# Reading a nanobody interface on a tRNA-binding domain

The surface this nanobody covers is made mostly of loops and strands, with basic and acidic side chains set among hydrophobic ones. It belongs to the tRNA-binding domain of the phenylalanine-tRNA ligase beta subunit from Bdellovibrio bacteriovorus.

Target sequence: AKDFNHVVIGHILEKDKHPNADKLSLCRVSTGEGVVHQIVCGAQNHKAGDRVIVALPGAVLPGNFAIKKSAVRGVDSAGMLCSLKELGLATESEGIAILPADAPVGKAYA

Starting nanobody: QVQLVESGGGLVQVGGSLRLSCVVSGSVRHVILEGWYRQAPGKRREMVADITDHGATDYAGSVKGRFTISRDNAKKTSYLQMNNVKPEDTGVYYCRLDSFEEYWGQGTQVTVSS

Structure prediction before any mutation:
Amino acid sequence: AKDFNHVVIGHILEKDKHPNADKLSLCRVSTGEGVVHQIVCGAQNHKAGDRVIVALPGAVLPGNFAIKKSAVRGVDSAGMLCSLKELGLATESEGIAILPADAPVGKAYA
Amino acid sequence: QVQLVESGGGLVQVGGSLRLSCVVSGSVRHVILEGWYRQAPGKRREMVADITDHGATDYAGSVKGRFTISRDNAKKTSYLQMNNVKPEDTGVYYCRLDSFEEYWGQGTQVTVSS
Repeated sequence: AKDFNHVVIGHILEKDKHPNADKLSLCRVSTGEGVVHQIVCGAQNHKAGDRVIVALPGAVLPGNFAIKKSAVRGVDSAGMLCSLKELGLATESEGIAILPADAPVGKAYA
Repeated sequence: QVQLVESGGGLVQVGGSLRLSCVVSGSVRHVILEGWYRQAPGKRREMVADITDHGATDYAGSVKGRFTISRDNAKKTSYLQMNNVKPEDTGVYYCRLDSFEEYWGQGTQVTVSS
């Protein structure tokens, strides 16, 4: 499988409601080695504890889709929690990809 | 060169319906949230409805059950269906799109006649 730069397996440590948009979540996501990222997400299918696919700033996804830091409704977001559709691995998807509980946090997603 | 263009505003009778459209032109990446806001004379601009990139919707309490936000990704268009309109729904309606940057439309006037 082809390895995307800056696309890694993450572990959602905390999921809170976004203070300025009730259907957005504010996730604190570990990518290992004590590194935690704040990521705003619009999906509804994830929870604290989940293993997820994280596209960090610098990632370039299919369609020349470059990921960068942003502020969403005034809250900083340092990446994206990916669906399989966004990774080009499916033509349709519902929500973001949820990986098995033993997925190795911090490893490049292949 | 991203532009948001609203249409569908106008005069509507109390209890009537109106559908607003917002077409996005240009290339926009990572749209996480789209929404509709409104501003009545002498009031601050307020959120009316939001829809996330995964389809979750939210509404201001004053419009819940009467207004519906939806999106057609193929047409790069969002819609605000306004049913059972009331005089307090009068105002300028703006579409908003949140991506890596924030974008706003020019606004469309909705006037509810009593």

All structures and changes in binding here come from computation, not experiment. Every substitution is in the nanobody, numbered sequentially along its chain rather than by an antibody scheme. Each variant is built on and compared with the baseline, the best design so far.

## Variant 1

Is the interaction likely to be reinforced by His54Val, Arg96Asp and Phe100Trp?

Prediction: No, likely undermined. In the baseline, CDR2's His54 rests on target Gly42, Ala43 and Gly95. In CDR3, Arg96 lies against target Arg73, and Phe100 against target Phe65, Ile67, Lys68 and Ser70. Aspartate would remove a like-charge pairing, but the variant has no reliable binding pose, and the three effects cannot be separated.

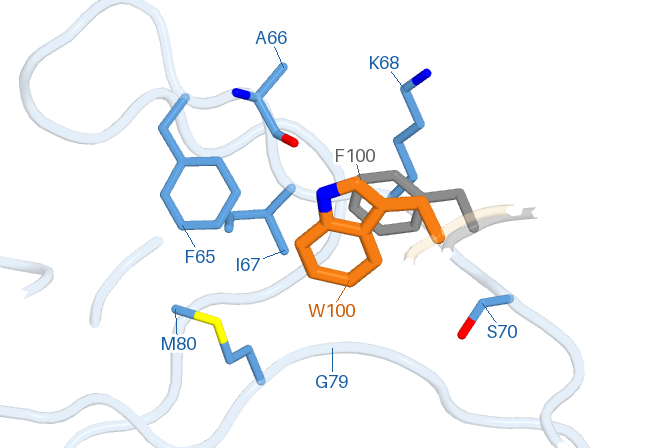
Phe100Trp near target Phe65, Ile67, Lys68 and Ser70, with the old side chain gray, the new one orange and target residues blue. Throughout, dashed lines are the polar contacts of just the one model drawn; the discussion ignores those that don't recur across predictions.

## Variant 2

Would His30Met, Thr52Leu and Ser99Thr give a better binder?

Prediction: No, a far worse one, with no dependable pose. CDR1's His30 originally touches target Phe65 and Met80, while Ser99 only grazes the target. CDR2's Thr52 fits against target Lys23, Leu24 and Gly42, hydrogen bonding to the Gly42 backbone. Leucine lacks threonine's hydroxyl, which may contribute.

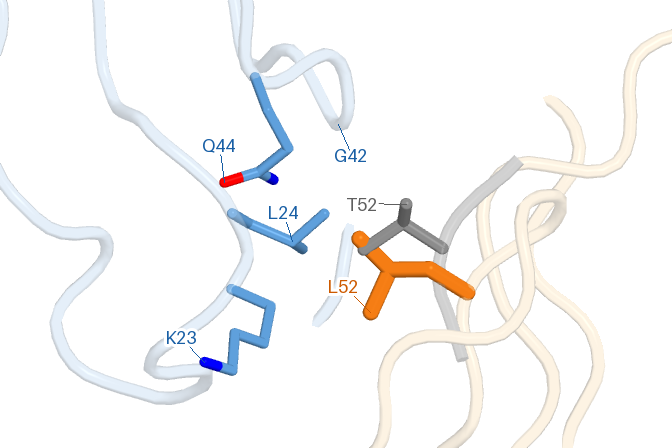
Thr52Leu beside target Lys23, Leu24 and Gly42.

## Variant 3

Is Asp53Leu likely to hurt the interaction?

Prediction: Yes, it likely does. Asp53 in CDR2 sits near target Glu86, so removing its charge looks helpful. However, leucine finds no lasting contact, and neighboring Thr52 loses its hydrogen bond and its packing on target Leu24 and Gly42. The aspartate may help shape the loop.

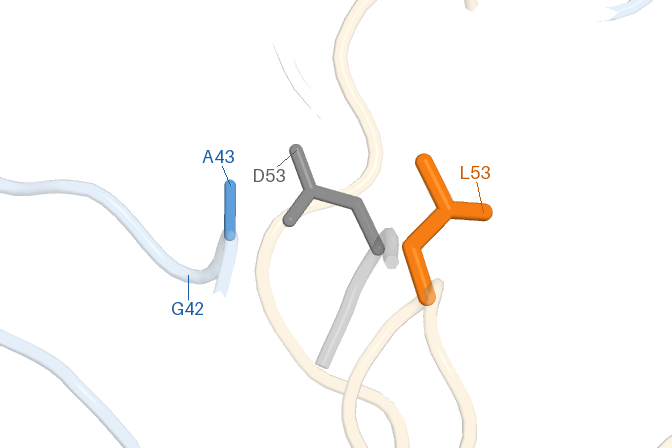
Asp53Leu near target Gly42 and Ala43.

## Variant 4

With Arg29Ser, Asp50Gly and Thr52Asn, would the nanobody lose grip?

Prediction: Yes, its grip would loosen greatly. In the baseline, CDR1's Arg29 leans on target Phe65, CDR2's Asp50 forms a salt bridge with target Arg73, and Thr52 bonds to target Gly42. Glycine cannot make that bridge, but with three changes and no trustworthy pose, the cause remains open.

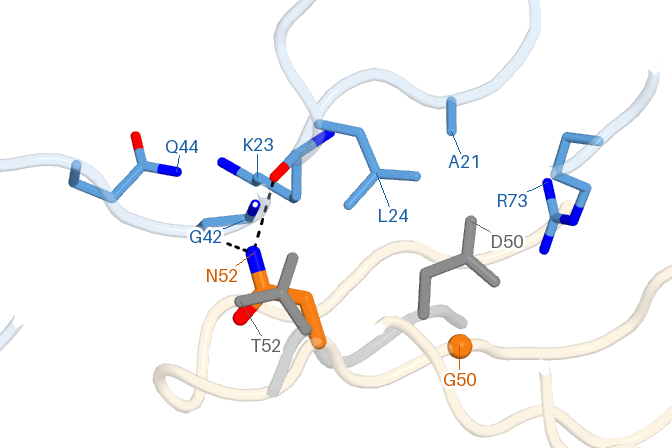
Thr52Asn and Asp50Gly near target Lys23, Leu24, Gly42 and Arg73.

## Variant 5

Are Ala56Ser and Thr57Trp likely to strengthen the interaction?

Prediction: No, they likely weaken it. Serine keeps alanine's contacts with target Lys23 and Gln44, and tryptophan, like threonine, only brushes Lys23. The added bulk in CDR2 gains no packing, and the contacts do not explain the decline.

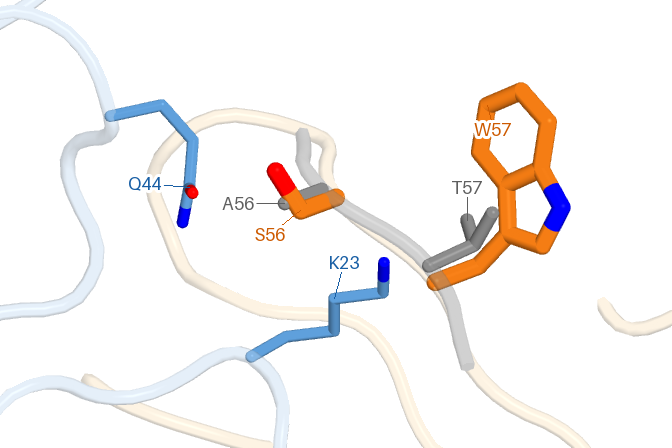
Ala56Ser and Thr57Trp beside target Lys23 and Gln44.

## Variant 6

Would ordering Leu33Tyr give a better binder than the baseline?

Prediction: No, a much worse one, whose placement is uncertain. Leu33 in CDR1 nestles against target Leu24 and Arg73. A long, rigid ring ending in a hydroxyl probably fits poorly in a space that suits a compact aliphatic group.

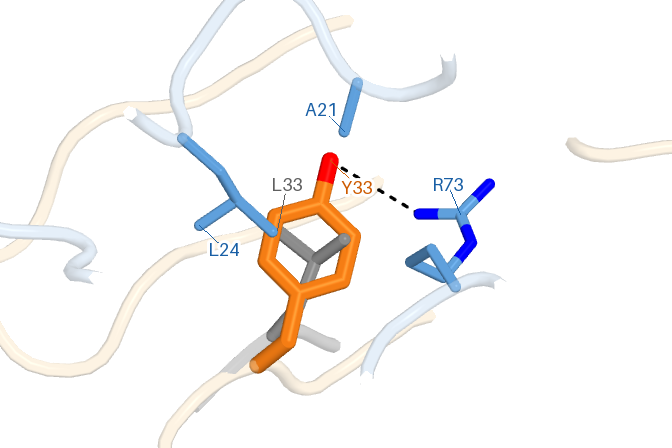
Leu33Tyr near target Leu24 and Arg73.

## Variant 7

Could His30Asn, Glu34Val and His54Tyr harm the interaction?

Prediction: No, they should actually help, and this becomes the baseline. Tyr54 keeps histidine's contacts with target Gly42, Ala43 and Gly95 and adds Glu94. Asn30 retains target Phe65 but gives up Met80, while position 34 has no persistent contact before or after. The larger ring plausibly covers more surface, though the gain belongs to the trio.

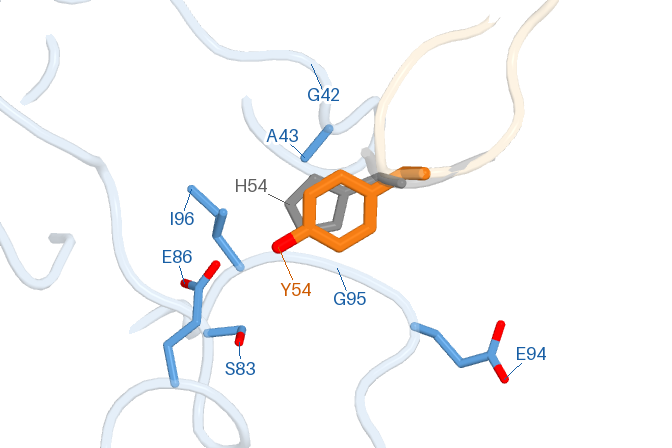
His54Tyr among target Gly42, Ala43, Glu94 and Gly95.

## Variant 8

Would Arg29Lys, Ile32Val and Leu33Asn cost the nanobody its grip?

Prediction: Yes, its hold would slacken sharply, leaving no convincing pose. In this baseline, Arg29 touches target Phe65 and hydrogen bonds to the target's Gly63 backbone. Ile32 meets target Val40, Cys41 and Val72, and Leu33 meets target Leu24 and Arg73. Shrinking one CDR1 hydrophobe and making the next polar may weaken that packing.

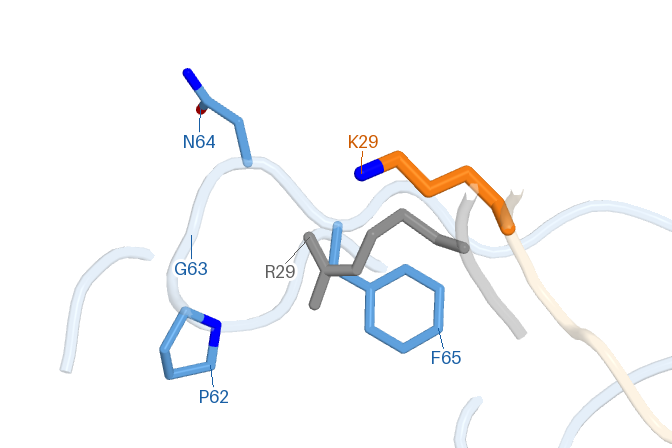
Arg29Lys near target Gly63 and Phe65, with the variant overlaid on the earlier design's pose.

## Variant 9

Is binding likely to be reinforced by Leu33Ile, Arg96His and Phe100Leu?

Prediction: No, likely undermined severely. Leu33 and Arg96 both border target Arg73 in the baseline, and Phe100 spreads over target Phe65, Ile67, Lys68 and Ser70. Leucine offers less flat surface than phenylalanine, but the variant cannot be placed reliably and no single substitution can be blamed.

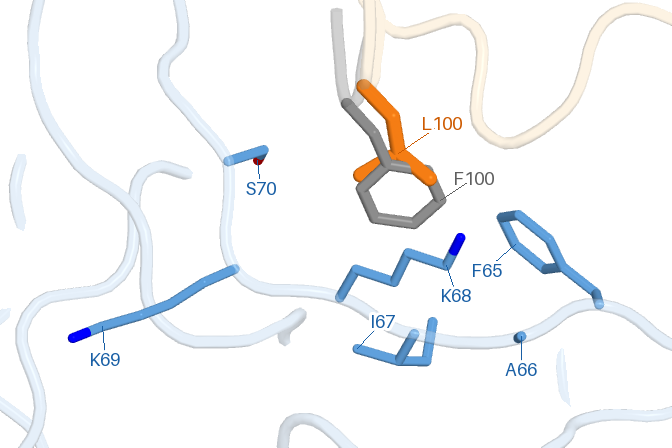
Phe100Leu near target Phe65, Ile67, Lys68 and Ser70.

## Variant 10

Would Leu33Ile alone give a better binder?

Prediction: Yes, a better binder, which becomes the baseline. Isoleucine keeps leucine's contacts with target Leu24 and Arg73, although the nanobody's Ile32 loses target Val40. The contacts do not explain the gain; branching nearer the backbone may improve the fit or steady CDR1. Variant 9's decline now seems to involve its CDR3 substitutions.

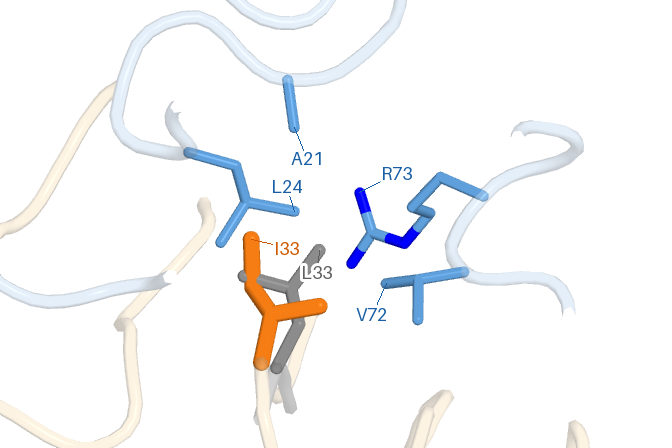
Leu33Ile beside target Leu24 and Arg73.

## Variant 11

Are Asp50Leu, Tyr54Asn and Ala56Leu likely to hurt the interaction?

Prediction: Yes, badly, and no clear pose emerges. Leucine cannot replace Asp50's salt bridge to target Arg73. Asparagine is much smaller than Tyr54, which now spans target Gly42, Ala43 and Glu94 through Ile96. Leu56 adds bulk where alanine meets target Lys23 and Gln44. Any of these could contribute.

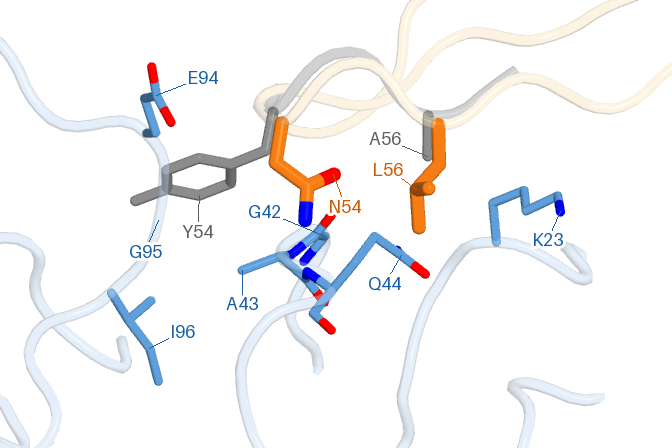
Tyr54Asn and Ala56Leu near target Lys23, Gln44 and Glu94, with the variant superimposed on the earlier design's pose.

## Variant 12

If the Asp58Arg variant were made, would it lose grip?

Prediction: Yes, its grip would loosen greatly, with no credible pose. CDR2's Asp58 lies close to target Asp22, which makes a charge reversal look attractive. But it also rests on target Lys23, so arginine may swap one repulsion for another while adding bulk.

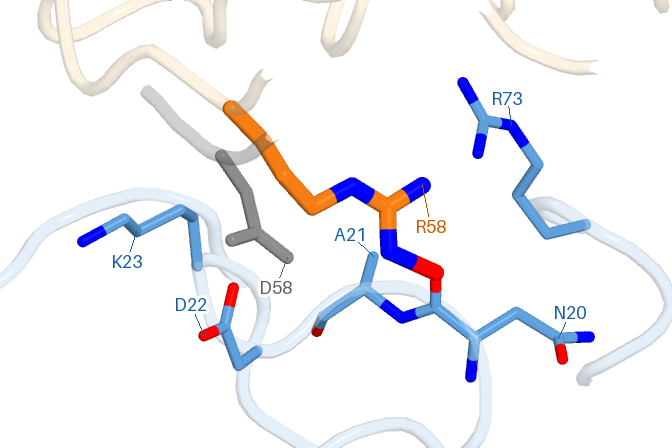
Asp58Arg near target Asp22 and Lys23.

## Variant 13

Is the interaction likely to be strengthened by Tyr54His and Phe100Tyr?

Prediction: No, likely weakened a great deal, and the pose becomes doubtful. Histidine shrinks the ring covering target Gly42, Ala43 and Glu94 through Ile96, while Tyr100 brings a hydroxyl toward target Phe65 and Ile67. The starting design accommodates His54, which casts suspicion on Tyr100 without isolating it.

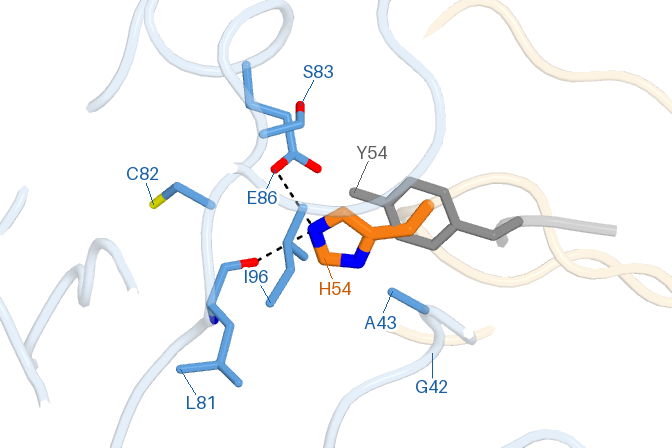
Tyr54His near target Gly42, Ala43 and Ile96.

## Variant 14

Would ordering Gly55Asp with Glu102Ser yield a better binder?

Prediction: Yes, a better one, and both are carried into the baseline. Position 55 in CDR2 has no stable target contact as either residue. In CDR3, Glu102 has none either, and serine only skims target Ala71. So little contact cannot explain the gain, which may reflect loop shape or charge distribution.

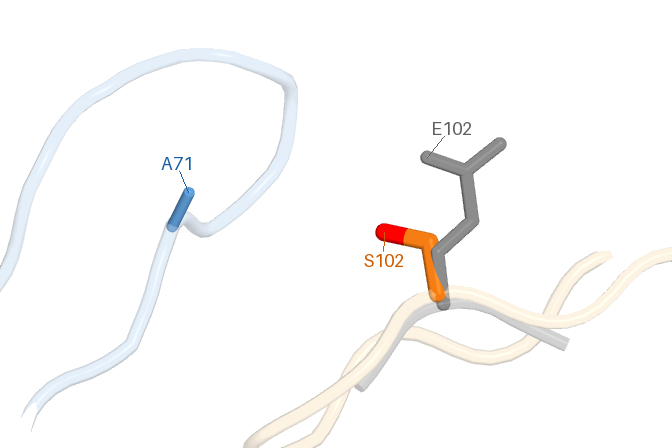
Glu102Ser near target Ala71.

## Variant 15

Would Arg29Asp and Asp98Trp be likely to damage the interaction?

Prediction: Yes, heavily, leaving the pose unresolved. CDR3's Asp98 holds target Arg73 through packing, a salt bridge and a backbone hydrogen bond, and tryptophan has no charge to offer. Aspartate also lacks Arg29's reach toward target Gly63 and Phe65. Either loss could matter.

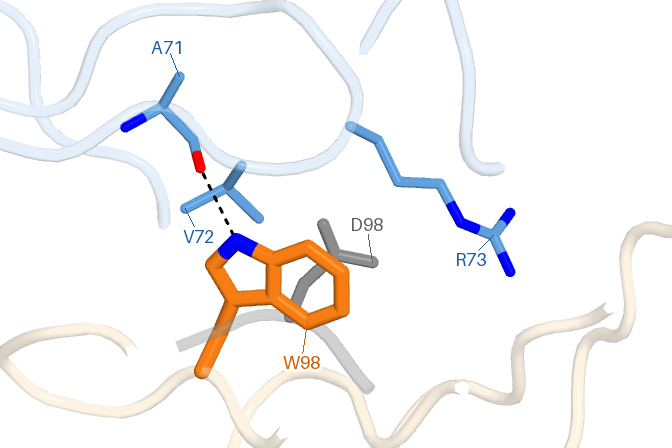
Asp98Trp near target Val72 and Arg73.

## Variant 16

With Asn30Leu, Asp50Glu and Asp53Phe, would the nanobody's hold weaken?

Prediction: Yes, drastically, and its position becomes uncertain. Asn30 borders target Phe65 in the baseline. Glutamate keeps Asp50's charge, but its extra length may misalign the bridge to target Arg73. Phe53 removes the acid near target Glu86 and might disturb CDR2, as Leu53 appears to. These effects remain entangled.

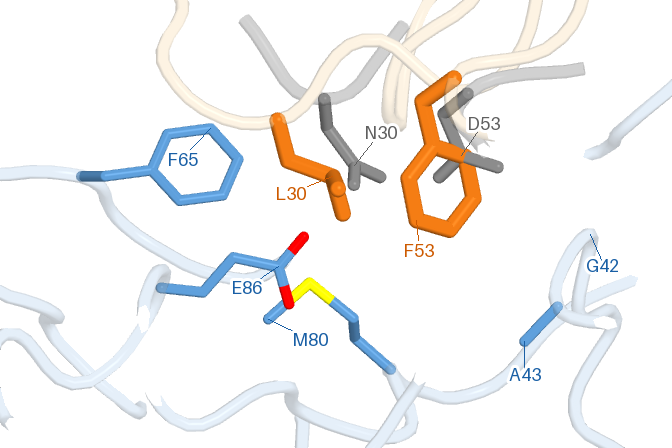
Asn30Leu and Asp53Phe near target Phe65, Gly42 and Glu86.

## Variant 17

Are Ile33Gln and Gly35Val likely to reinforce the interaction?

Prediction: No, they likely undermine it greatly. Gln33 keeps target Leu24 and trades packing on target Arg73 for a hydrogen bond. Val35 presses on Arg73, which glycine hardly reaches, and Ile32 gains Leu24. However, the nanobody's framework Tyr37 loses its hydrogen bond and packing with Arg73, and Asp98 loses its packing there. The new CDR1 contacts seem to displace more valuable ones.

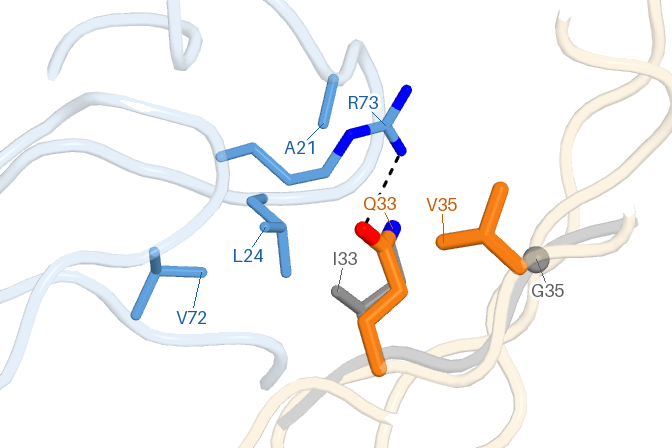
Ile33Gln and Gly35Val beside target Leu24 and Arg73.

## Variant 18

Would Asp50Gly by itself make a better binder?

Prediction: No, a far worse one. The salt bridge to target Arg73 disappears, and glycine makes no lasting contact. The nanobody's Thr57 also loses a backbone hydrogen bond to target Lys23, although Ile32 gains target Leu24. This single substitution suggests that the bridge is a major anchor.

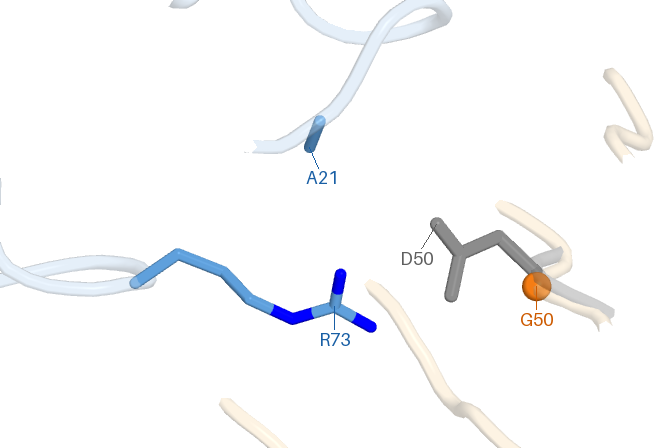
Asp50Gly near target Ala21 and Arg73.

## Variant 19

On the present baseline, is Asp58Arg likely to hurt the interaction?

Prediction: Yes, severely, again without a reliable pose. Asp58 still sits by target Asp22 and against target Lys23. The repeated result suggests that suiting the lysine, in charge or size, matters more than escaping the nearby acid.

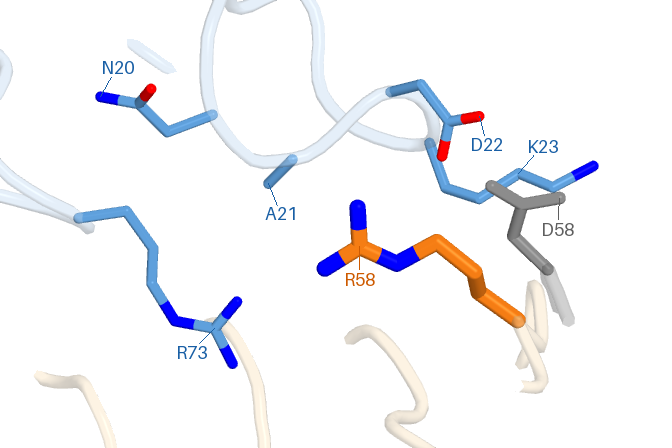
Asp58Arg beside target Asp22, Lys23 and Arg73.

## What the predictions favor

The best design overall is variant 14, carrying His30Asn, Leu33Ile, Glu34Val, His54Tyr, Gly55Asp and Glu102Ser. It is predicted to bind far better than the start, with a confidently modelled interface.

Final nanobody: QVQLVESGGGLVQVGGSLRLSCVVSGSVRNVIIVGWYRQAPGKRREMVADITDYDATDYAGSVKGRFTISRDNAKKTSYLQMNNVKPEDTGVYYCRLDSFESYWGQGTQVTVSS

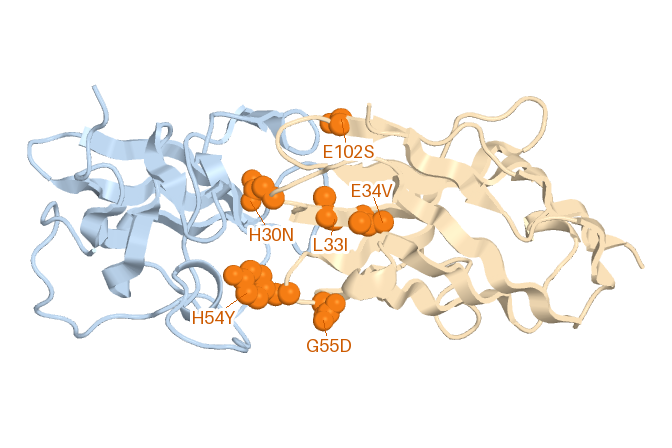
The whole final complex, with the target pale blue, the nanobody pale orange and side chains that differ from the start as orange spheres.

The modelled interface centers on target Arg73. The predictions favor nanobody aspartates at 50 and 98 to pair with it, Tyr37 to hydrogen bond to it, and a compact hydrophobe at 33, preferably isoleucine, against it and target Leu24. Single substitutions support the choices at 33 and 50 most directly.

Along CDR2, they favor Thr52 bonding to the target's Gly42 backbone, a broad ring such as Tyr54 reaching target Glu94 through Ile96, and small Ala56 beside target Lys23. Around target Phe65, they favor keeping Arg29 and Phe100, with Ile32 on nearby Val72. These preferences rest on contacts and combined substitutions, so they are less certain.

The predictions argue against tyrosine at 33, removing the acid at 50, and probably crowding target Arg73 from position 35. They also discourage judging a like-charge pair in isolation: replacing Asp53 with leucine or Asp58 with arginine removes an apparent repulsion, yet lowers predicted binding.